The target is the NTF2 fold immunity protein from Shewanella chilikensis.

Target sequence: MYSSEYFSVLYGFISEMHSWELKYFPLITEASSSDDLEMKESARNELLGIFDKYLTRKERKYGRQVSLSCSEPPEYSPDERVVTVEELKGKVIVVTEQLHGFKNQFRYILHSRGGGWKIDRKDRYSDFEGKWSKVNL

Starting minibinder sequence: MRMYFEIINPKTGKSIDLVFDVAKDEGPRETAVRAAEEVGLDEETFRHQVDEVVSQVDNARRNQ

The two are predicted to dock like this:
Amino acid sequence: MYSSEYFSVLYGFISEMHSWELKYFPLITEASSSDDLEMKESARNELLGIFDKYLTRKERKYGRQVSLSCSEPPEYSPDERVVTVEELKGKVIVVTEQLHGFKNQFRYILHSRGGGWKIDRKDRYSDFEGKWSKVNL
Amino acid sequence: MRMYFEIINPKTGKSIDLVFDVAKDEGPRETAVRAAEEVGLDEETFRHQVDEVVSQVDNARRNQ
């Protein structure tokens, strides 16, 4: 039985990504031409800091760390709730559900890393295909 | 809902910004193509990046 520290990692990540999107969507989309590059660089640096804090170190070819993206309202929402948890050797699989709309289900795979936990992968459940598909973090 | 995407040209490293509304009556690929056309992105040249936008628009619509 692992301690529930992996929940703190997961919700910490969700919270910081939510805040990052709230902060940077208007800054990037409303910036004057003289501020545009500065705002993007600031957004990229903060995003990489969040990734370093919460994610496993590995090459990720795609995603907002390579090509910035965010939305209004944010993609990451504090209203995700844990549906299931499966503890495995060196891994924890957490399934969440959003509380409104289409009730998207996400699956986060966390790995034990040097005395803590890191998020390695995010999946979304496809009702159409009846299976999980990998999505970018 | 509004979305922002930075599209990086893989050959030159130059970026192009997409900012667009997501409409309820427009499919995800139709939305992504419209956004790309507004800024002159050639869909064939940027196929992977457009596919990523399609995927994220699809996710966003499911959250509405």
């Amino acid at each position: 039985m692992y301690s529930s520290e992996y929940f703190s990692v997961l919700y910490g990540f969700i919270s910081e990504m939510h805040s990052w999107e709230l902060k940077y969507f208007p800054l990037i989309t409303e910036a004057s031409s003289s501020d545009d590059l500065e705002m993007k660089e600031s957004a990229r640096n903060e995003l990489l800091g969040i990734f370093d804090k919460y994610l496993t170190r590995k090459e990720r070819k795609y995603g907002r760390q390579v090509s910035l993206s965010c939305s209004e309202p944010p993609e990451y929402s504090p209203d995700e709730r844990v549906v299931t948890v499966e503890e495995l050797k060196g891994k924890v699989i957490v399934v969440t559900e959003q509380l409104h709309g289409f009730k998207n289900q996400f699956r986060y795979i966390l790995h034990s890393r040097g005395g803590g936990w890191k998020i390695d992968r995010k999946d979304r459940y496809s009702d159409f295909e009846g299976k999980w598909s990998k999505v970018n973090l | 809902m509004r979305m922002y995407f930075e599209i990086i040209n893989p050959k030159t490293g130059k970026s192009i910004d997409l900012v667009f509304d997501v409409a309820k009556d427009e499919g995800p690929r139709e939305t992504a193509v419209r956004a790309a056309e507004e800024v002159g992105l050639d869909e064939e040249t940027f196929r992977h990046q457009v596919d990523e936008v399609v995927s994220q628009v699809d996710n966003a619509r499911r959250n509405q």

All structures and binding effects described here are model predictions and should not be taken as experimental findings.

A first look at binder substitutions F5->Q and N59->Q suggested no change in predicted binding relative to the starting design, which served as the reference. On the first strand, F5 had packed on target S69, whereas Q5 hydrogen-bonded to it and to the backbone of target S67 and L68. On the second helix, Q59 left target R124 for E75 and the backbone of N136. These polar contacts may have replaced those lost, and neither substitution was kept.

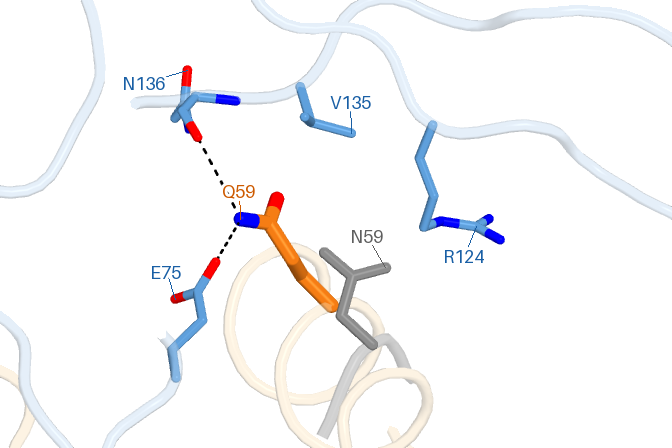
N59->Q near target E75, R124, V135 and N136, with the old side chain gray, the new one orange and target residues blue. Throughout, dashed lines are the polar contacts of just the one model drawn; the text counts only contacts that most of the models share.

The next variant combined E43->P and D58->A, and predicted binding held. Binder position 43 made no steady target contact in either form. A58 gave up the salt bridge from D58 to target R124, which suggested that this charge pair was dispensable.

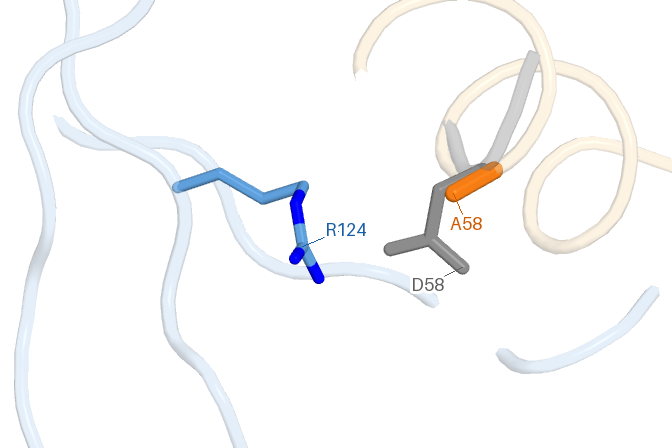
D58->A beside target R124.

Carrying E6->P and H48->E, the design was predicted to bind far more weakly than the reference. E6, on the first strand, had formed a salt bridge with target R44 and paired its backbone with target L68. Proline has neither a charge nor a backbone NH, and it only packed on target S67 and L68. On the second helix, E48 lost the packing of H48 on target Y62, so either substitution could have contributed.

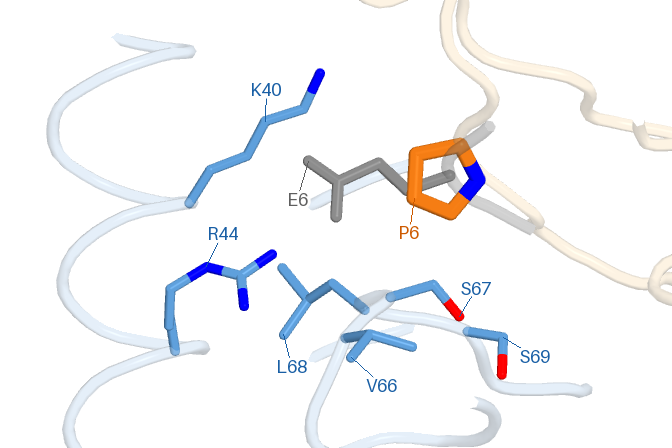
E6->P with target K40, R44 and V66 to S69.

With V19->F and R61->K, predicted binding stayed put. On the second strand, the larger F19 reached target I28 as well as T29, while binder position 61 only grazed target F102 in both forms. There seemed to be room for a ring at 19, but no evident reward.

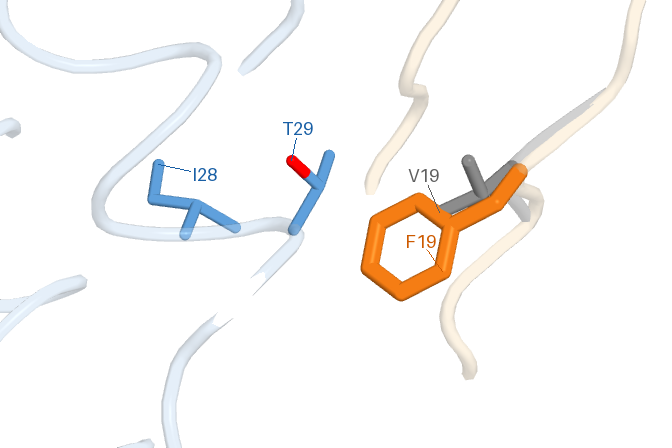
V19->F beside target I28 and T29.

When F5->W and Q64->L were introduced, the predicted verdict was impairment. W5 packed on target S69 just as F5 had, and the binder's terminal residue remained peripheral. Binder R2 lost its salt bridge with target E72, but the contacts offered no clear explanation.

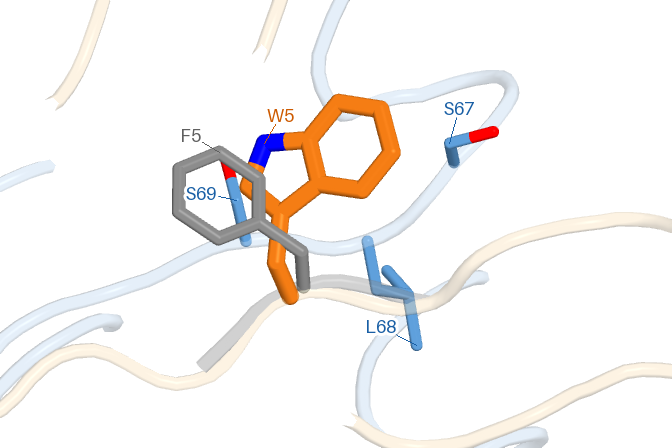
F5->W alongside target S67, L68 and S69.

E52->M and R62->P left the modelled hold on the target looser. On the second helix, M52 gained packing on target Y62. P62 still packed on target F102 but lost the backbone hydrogen bond R62 had made with it, and binder N59 came away from target R124. Proline may have distorted the helix end, though the methionine's share was unknown.

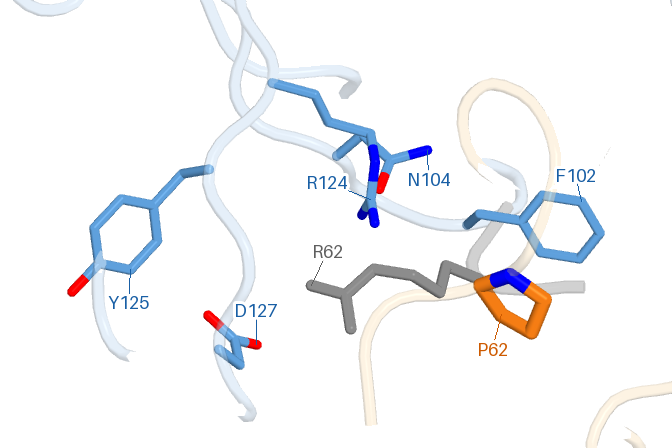
R62->P near target F102, N104 and R124.

A check of Y4->F with R62->K showed about the same predicted binding. Y4, on the first strand, had packed on target F25, I28, T29 and L68 to C70, and paired its backbone with C70. F4 preserved all of this and also touched target K40, suggesting that the ring mattered more than the hydroxyl. K62 retained the backbone bond with target F102 and added packing on target N104.

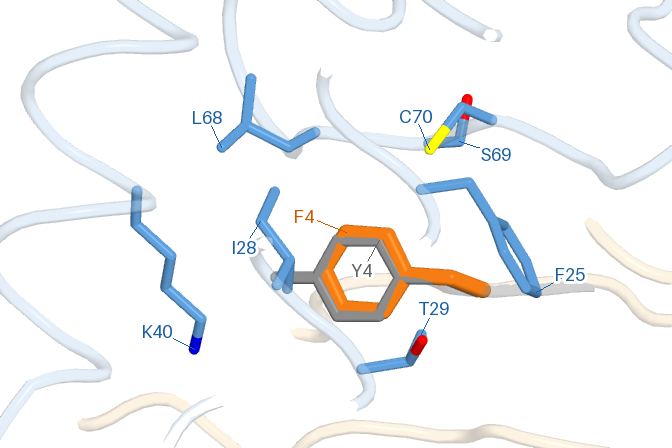
Y4->F among target F25, I28, T29, K40 and L68 to C70.

For the pairing of S15->Y and R62->K, predicted binding worsened sharply. On the second strand, S15 had only brushed target K40, whereas Y15 hydrogen-bonded to the backbone of target V66. This time K62 lost its backbone bond with target F102. Since the lysine had been tolerated alongside F4, the bulky tyrosine was the likelier cause, perhaps by shifting how the binder sat.

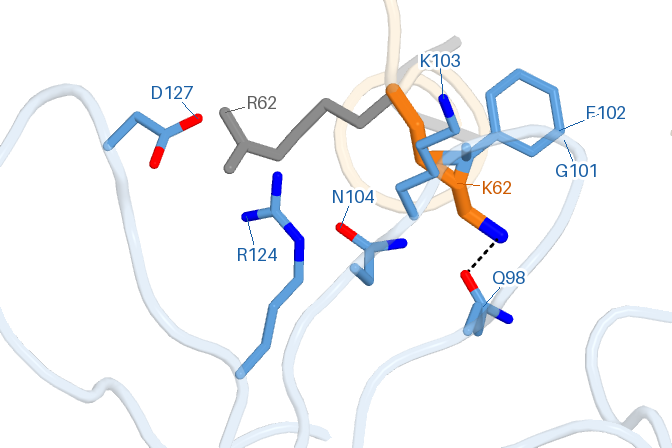
R62->K near target F102, N104 and R124.

With Y4->F and R29->E, the design was expected to bind no differently from the reference. F4 again reproduced the tyrosine's contacts and reached target K40. Binder position 29, on the first helix, had no steady target contact with either charge, which probably explained why the reversal was tolerated.

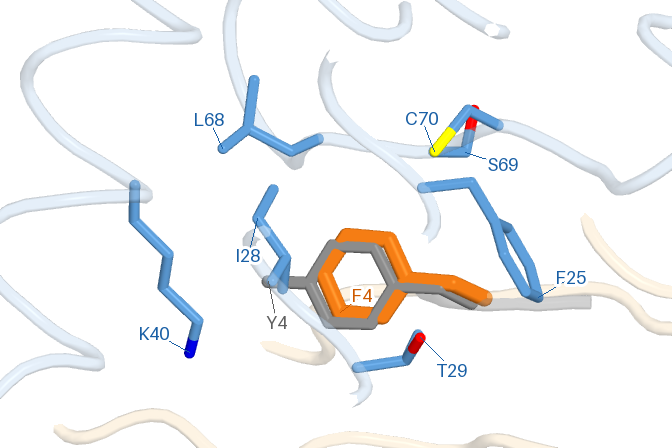
Y4->F with target F25, I28, T29, K40 and L68 to C70.

The effect of E6->Q and E52->K was that predicted binding fell steeply. Q6 kept the backbone pairing with target L68 but offered target R44 a neutral hydrogen bond in place of a salt bridge. K52 packed on target Y62, and binder R62 lost its grip on target F102. The missing charge at 6 was a plausible cause, although the added lysine could also have hurt.

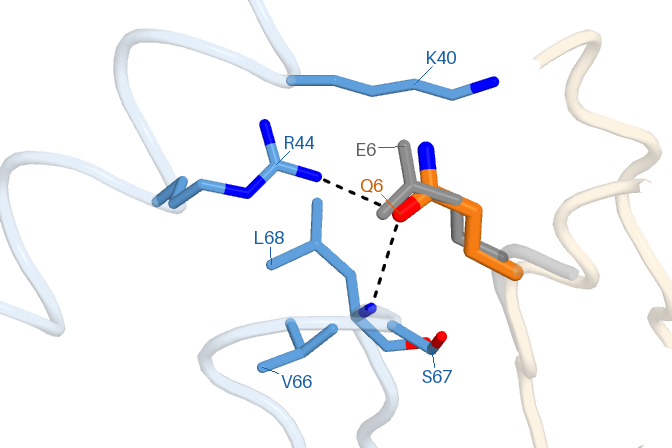
E6->Q near target K40, R44, S67 and L68.

Once E6->P and R61->L were made, the prediction was severe impairment. P6 packed only on target S67, without the salt bridge to target R44 or the pairing with target L68. L61 stayed as marginal to target F102 as the arginine had been. A large loss with a different partner substitution strengthened the case against proline in this strand.

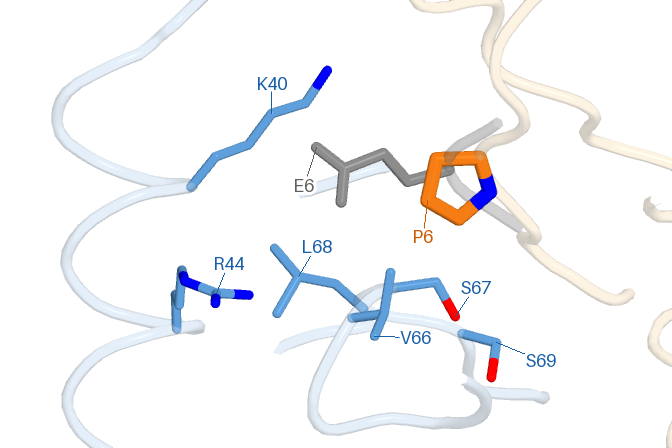
E6->P beside target K40, R44 and V66 to S69.

E6->D and R62->F loosened the binder's predicted grip. D6 kept the salt bridge with target R44 and the backbone pairing with target L68, but lost a further hydrogen bond to the L68 backbone, perhaps through its shorter reach. F62 packed on target F102 and R124, and traded its backbone bond with F102 for one to target N104. The two effects could not be separated.

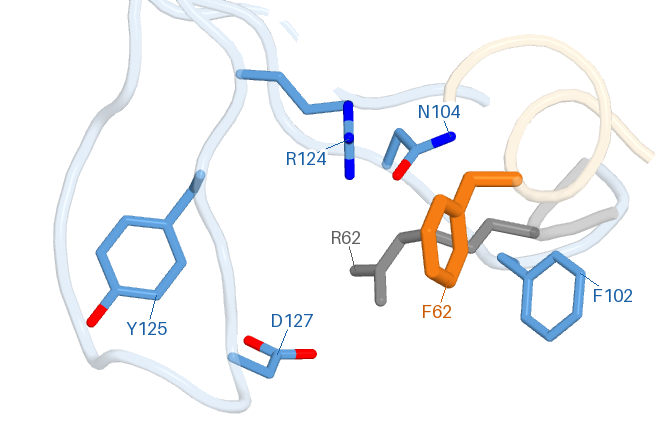
R62->F near target F102, N104 and R124.

A look at I7->L with Q56->R showed improved predicted binding. Position 7, on the first strand, made no steady target contact before or after. On the second helix, Q56 had scarcely reached target E75, whereas R56 formed a salt bridge with it and hydrogen-bonded to the backbone of target N136, despite the like charge of target R64 nearby. Binder Q49 also gained a hydrogen bond to target S67. The long, positive side chain was the likelier source of the gain, though it was not tested alone. Both substitutions were carried forward in the new reference.

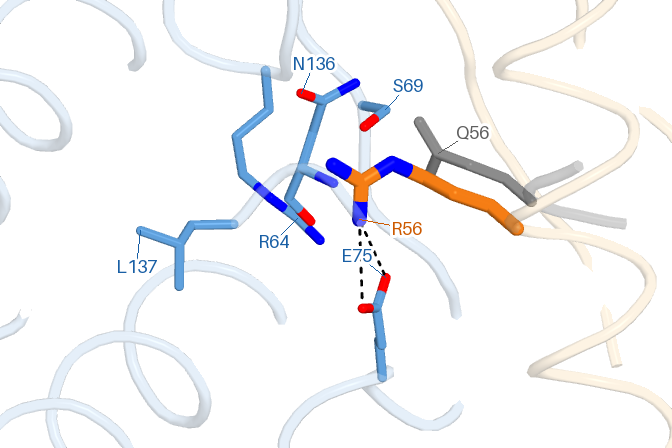
Q56->R among target R64, S69, E75 and N136.

In the variant with E6->F and D17->A, predicted binding worsened. F6 packed on target K40 and S67, lost the salt bridge with target R44, and moved its backbone pairing from target L68 to S67. On the second strand, A17 gave up a salt bridge with target K40 while escaping the like charge of target D36. Removing both acids probably left this basic patch of the target poorly matched.

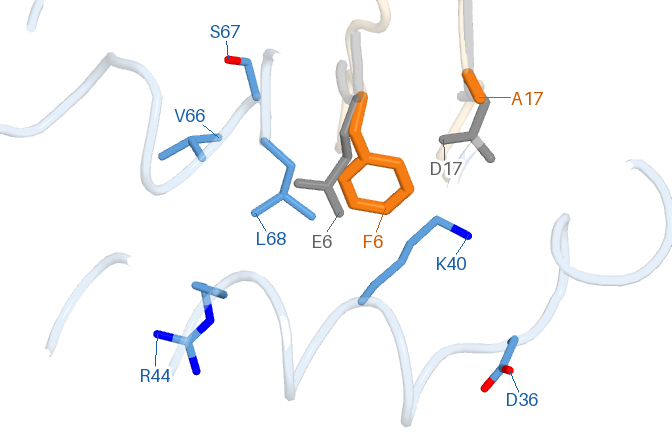
E6->F and D17->A with target D36, K40, R44, S67 and L68.

Bearing E6->A and R56->H, the design was predicted to be a much weaker binder than the reference. A6 still paired its backbone with target L68 but could not engage target R44. H56 kept a hydrogen bond to target E75, without the salt bridge or the bond to target N136. A charge pair had gone from both the strand and the helix, and either loss may have mattered.

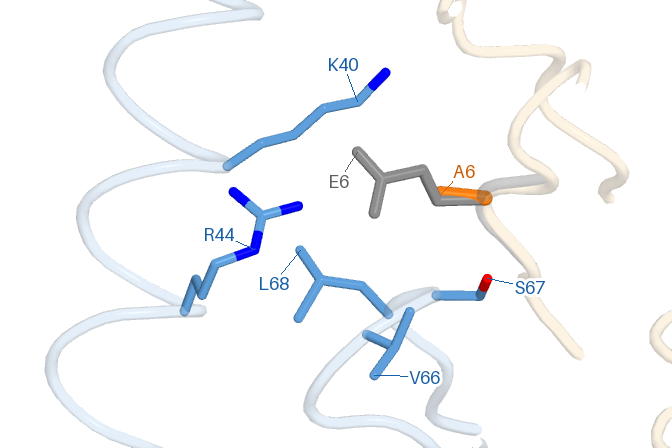
E6->A near target K40, R44, S67 and L68.

Under M3->L and D58->A, predicted binding stayed level. On the first strand, L3 made only glancing contact where M3 had packed on target S71. A58 again dropped the salt bridge with target R124, supporting the view that the binder could do without it. The reference was unchanged.

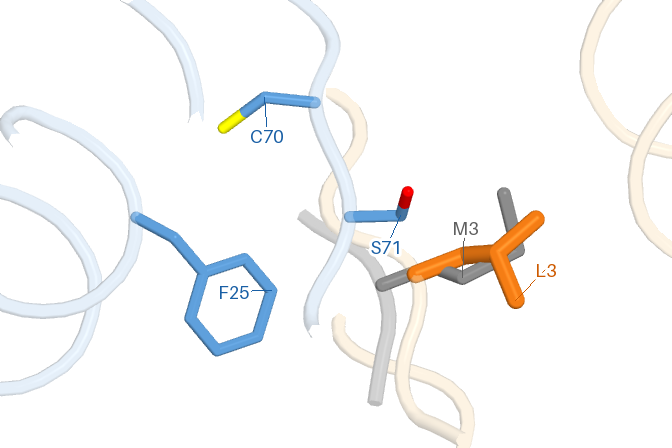
M3->L near target F25, C70 and S71.

With F5->V and N63->D introduced, the computed verdict was impairment. The smaller V5 hardly reached target S69. At the end of the second helix, D63 lost the packing of N63 on target Q98, while binder N59 and R62 lost hydrogen bonds to target N104 and F102, respectively. Thinner strand packing or a loosened helix end could each have been responsible.

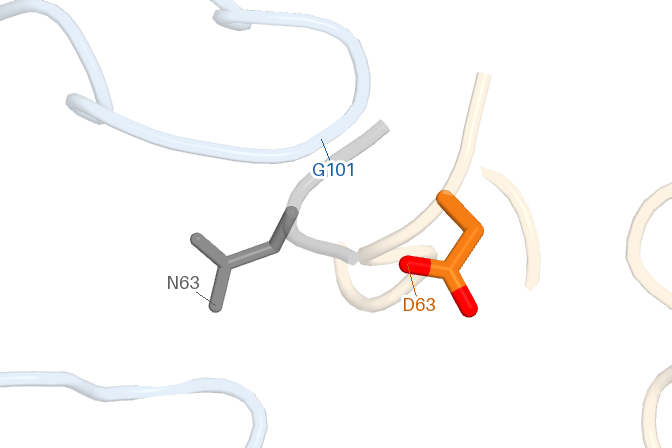
N63->D near target G101, with the old binder laid onto the new pose.

E26->K and F46->K left the predicted hold on the target tighter. Neither binder position, 26 in a loop or 46 on the second helix, made steady target contact before or after. Elsewhere, binder M1 gained packing on target G101 and F102 and binder R2 regained its salt bridge with target E72, while M3, V19 and Q49 lost contacts. The contacts did not explain the gain, which may have come indirectly from altered charge or helix positioning. Both lysines were carried forward in the new reference.

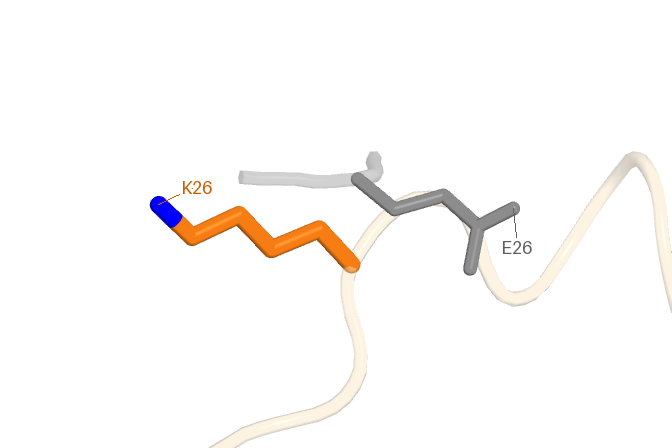
E26->K, with the old binder laid onto the new pose and no target residue close enough to draw.

A check of R2->S with L7->K found them neutral for predicted binding. On the first strand, S2 lost the salt bridge with target E72 but kept the backbone pairing with it and the packing on target F25. K7 added a hydrogen bond to target S67. Either the salt bridge mattered little or new contacts offset its loss, and neither substitution was kept.

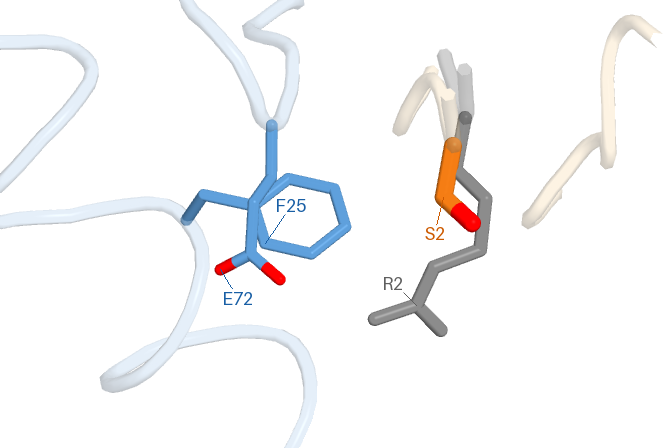
R2->S beside target F25 and E72.

The best design carried I7->L, E26->K, F46->K and Q56->R. It was predicted to bind far better than the start, with a confidently modelled interface.

Final sequence: MRMYFELINPKTGKSIDLVFDVAKDKGPRETAVRAAEEVGLDEETKRHQVDEVVSRVDNARRNQ

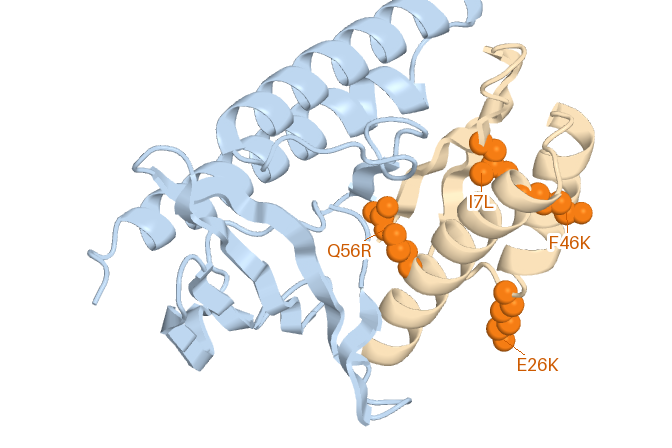
The whole final complex, with the target pale blue, the binder pale orange and side chains that differ from the start as orange spheres.

Overall, the predictions favored a first strand whose backbone at binder positions 2, 4 and 6 paired with target E72, C70 and L68. Position 4 suited an aromatic ring, Y or F, against target F25, I28 and T29. Position 6 suited glutamate, facing target R44 and sharing target K40 with binder D17. Every variant that replaced E6 was predicted to bind worse, even with aspartate, although each carried a second substitution. Variants with F or Q at binder position 5 fared better than those with W or V.

On the second helix, the predictions favored arginine at 56 to reach target E75. In the best design, binder E44 and H48 engaged target K61 and Y62, while N59 and N63 hydrogen-bonded to target N104 and the helix end lay against target F102. The lysines at 26 and 46 were favored as a pair, for reasons that remained unclear, and the acid at 58 appeared optional. The predictions argued against proline or loss of the negative charge at binder position 6 and, more tentatively, against a bulky residue at 15, proline or phenylalanine at 62, and an acid at 63.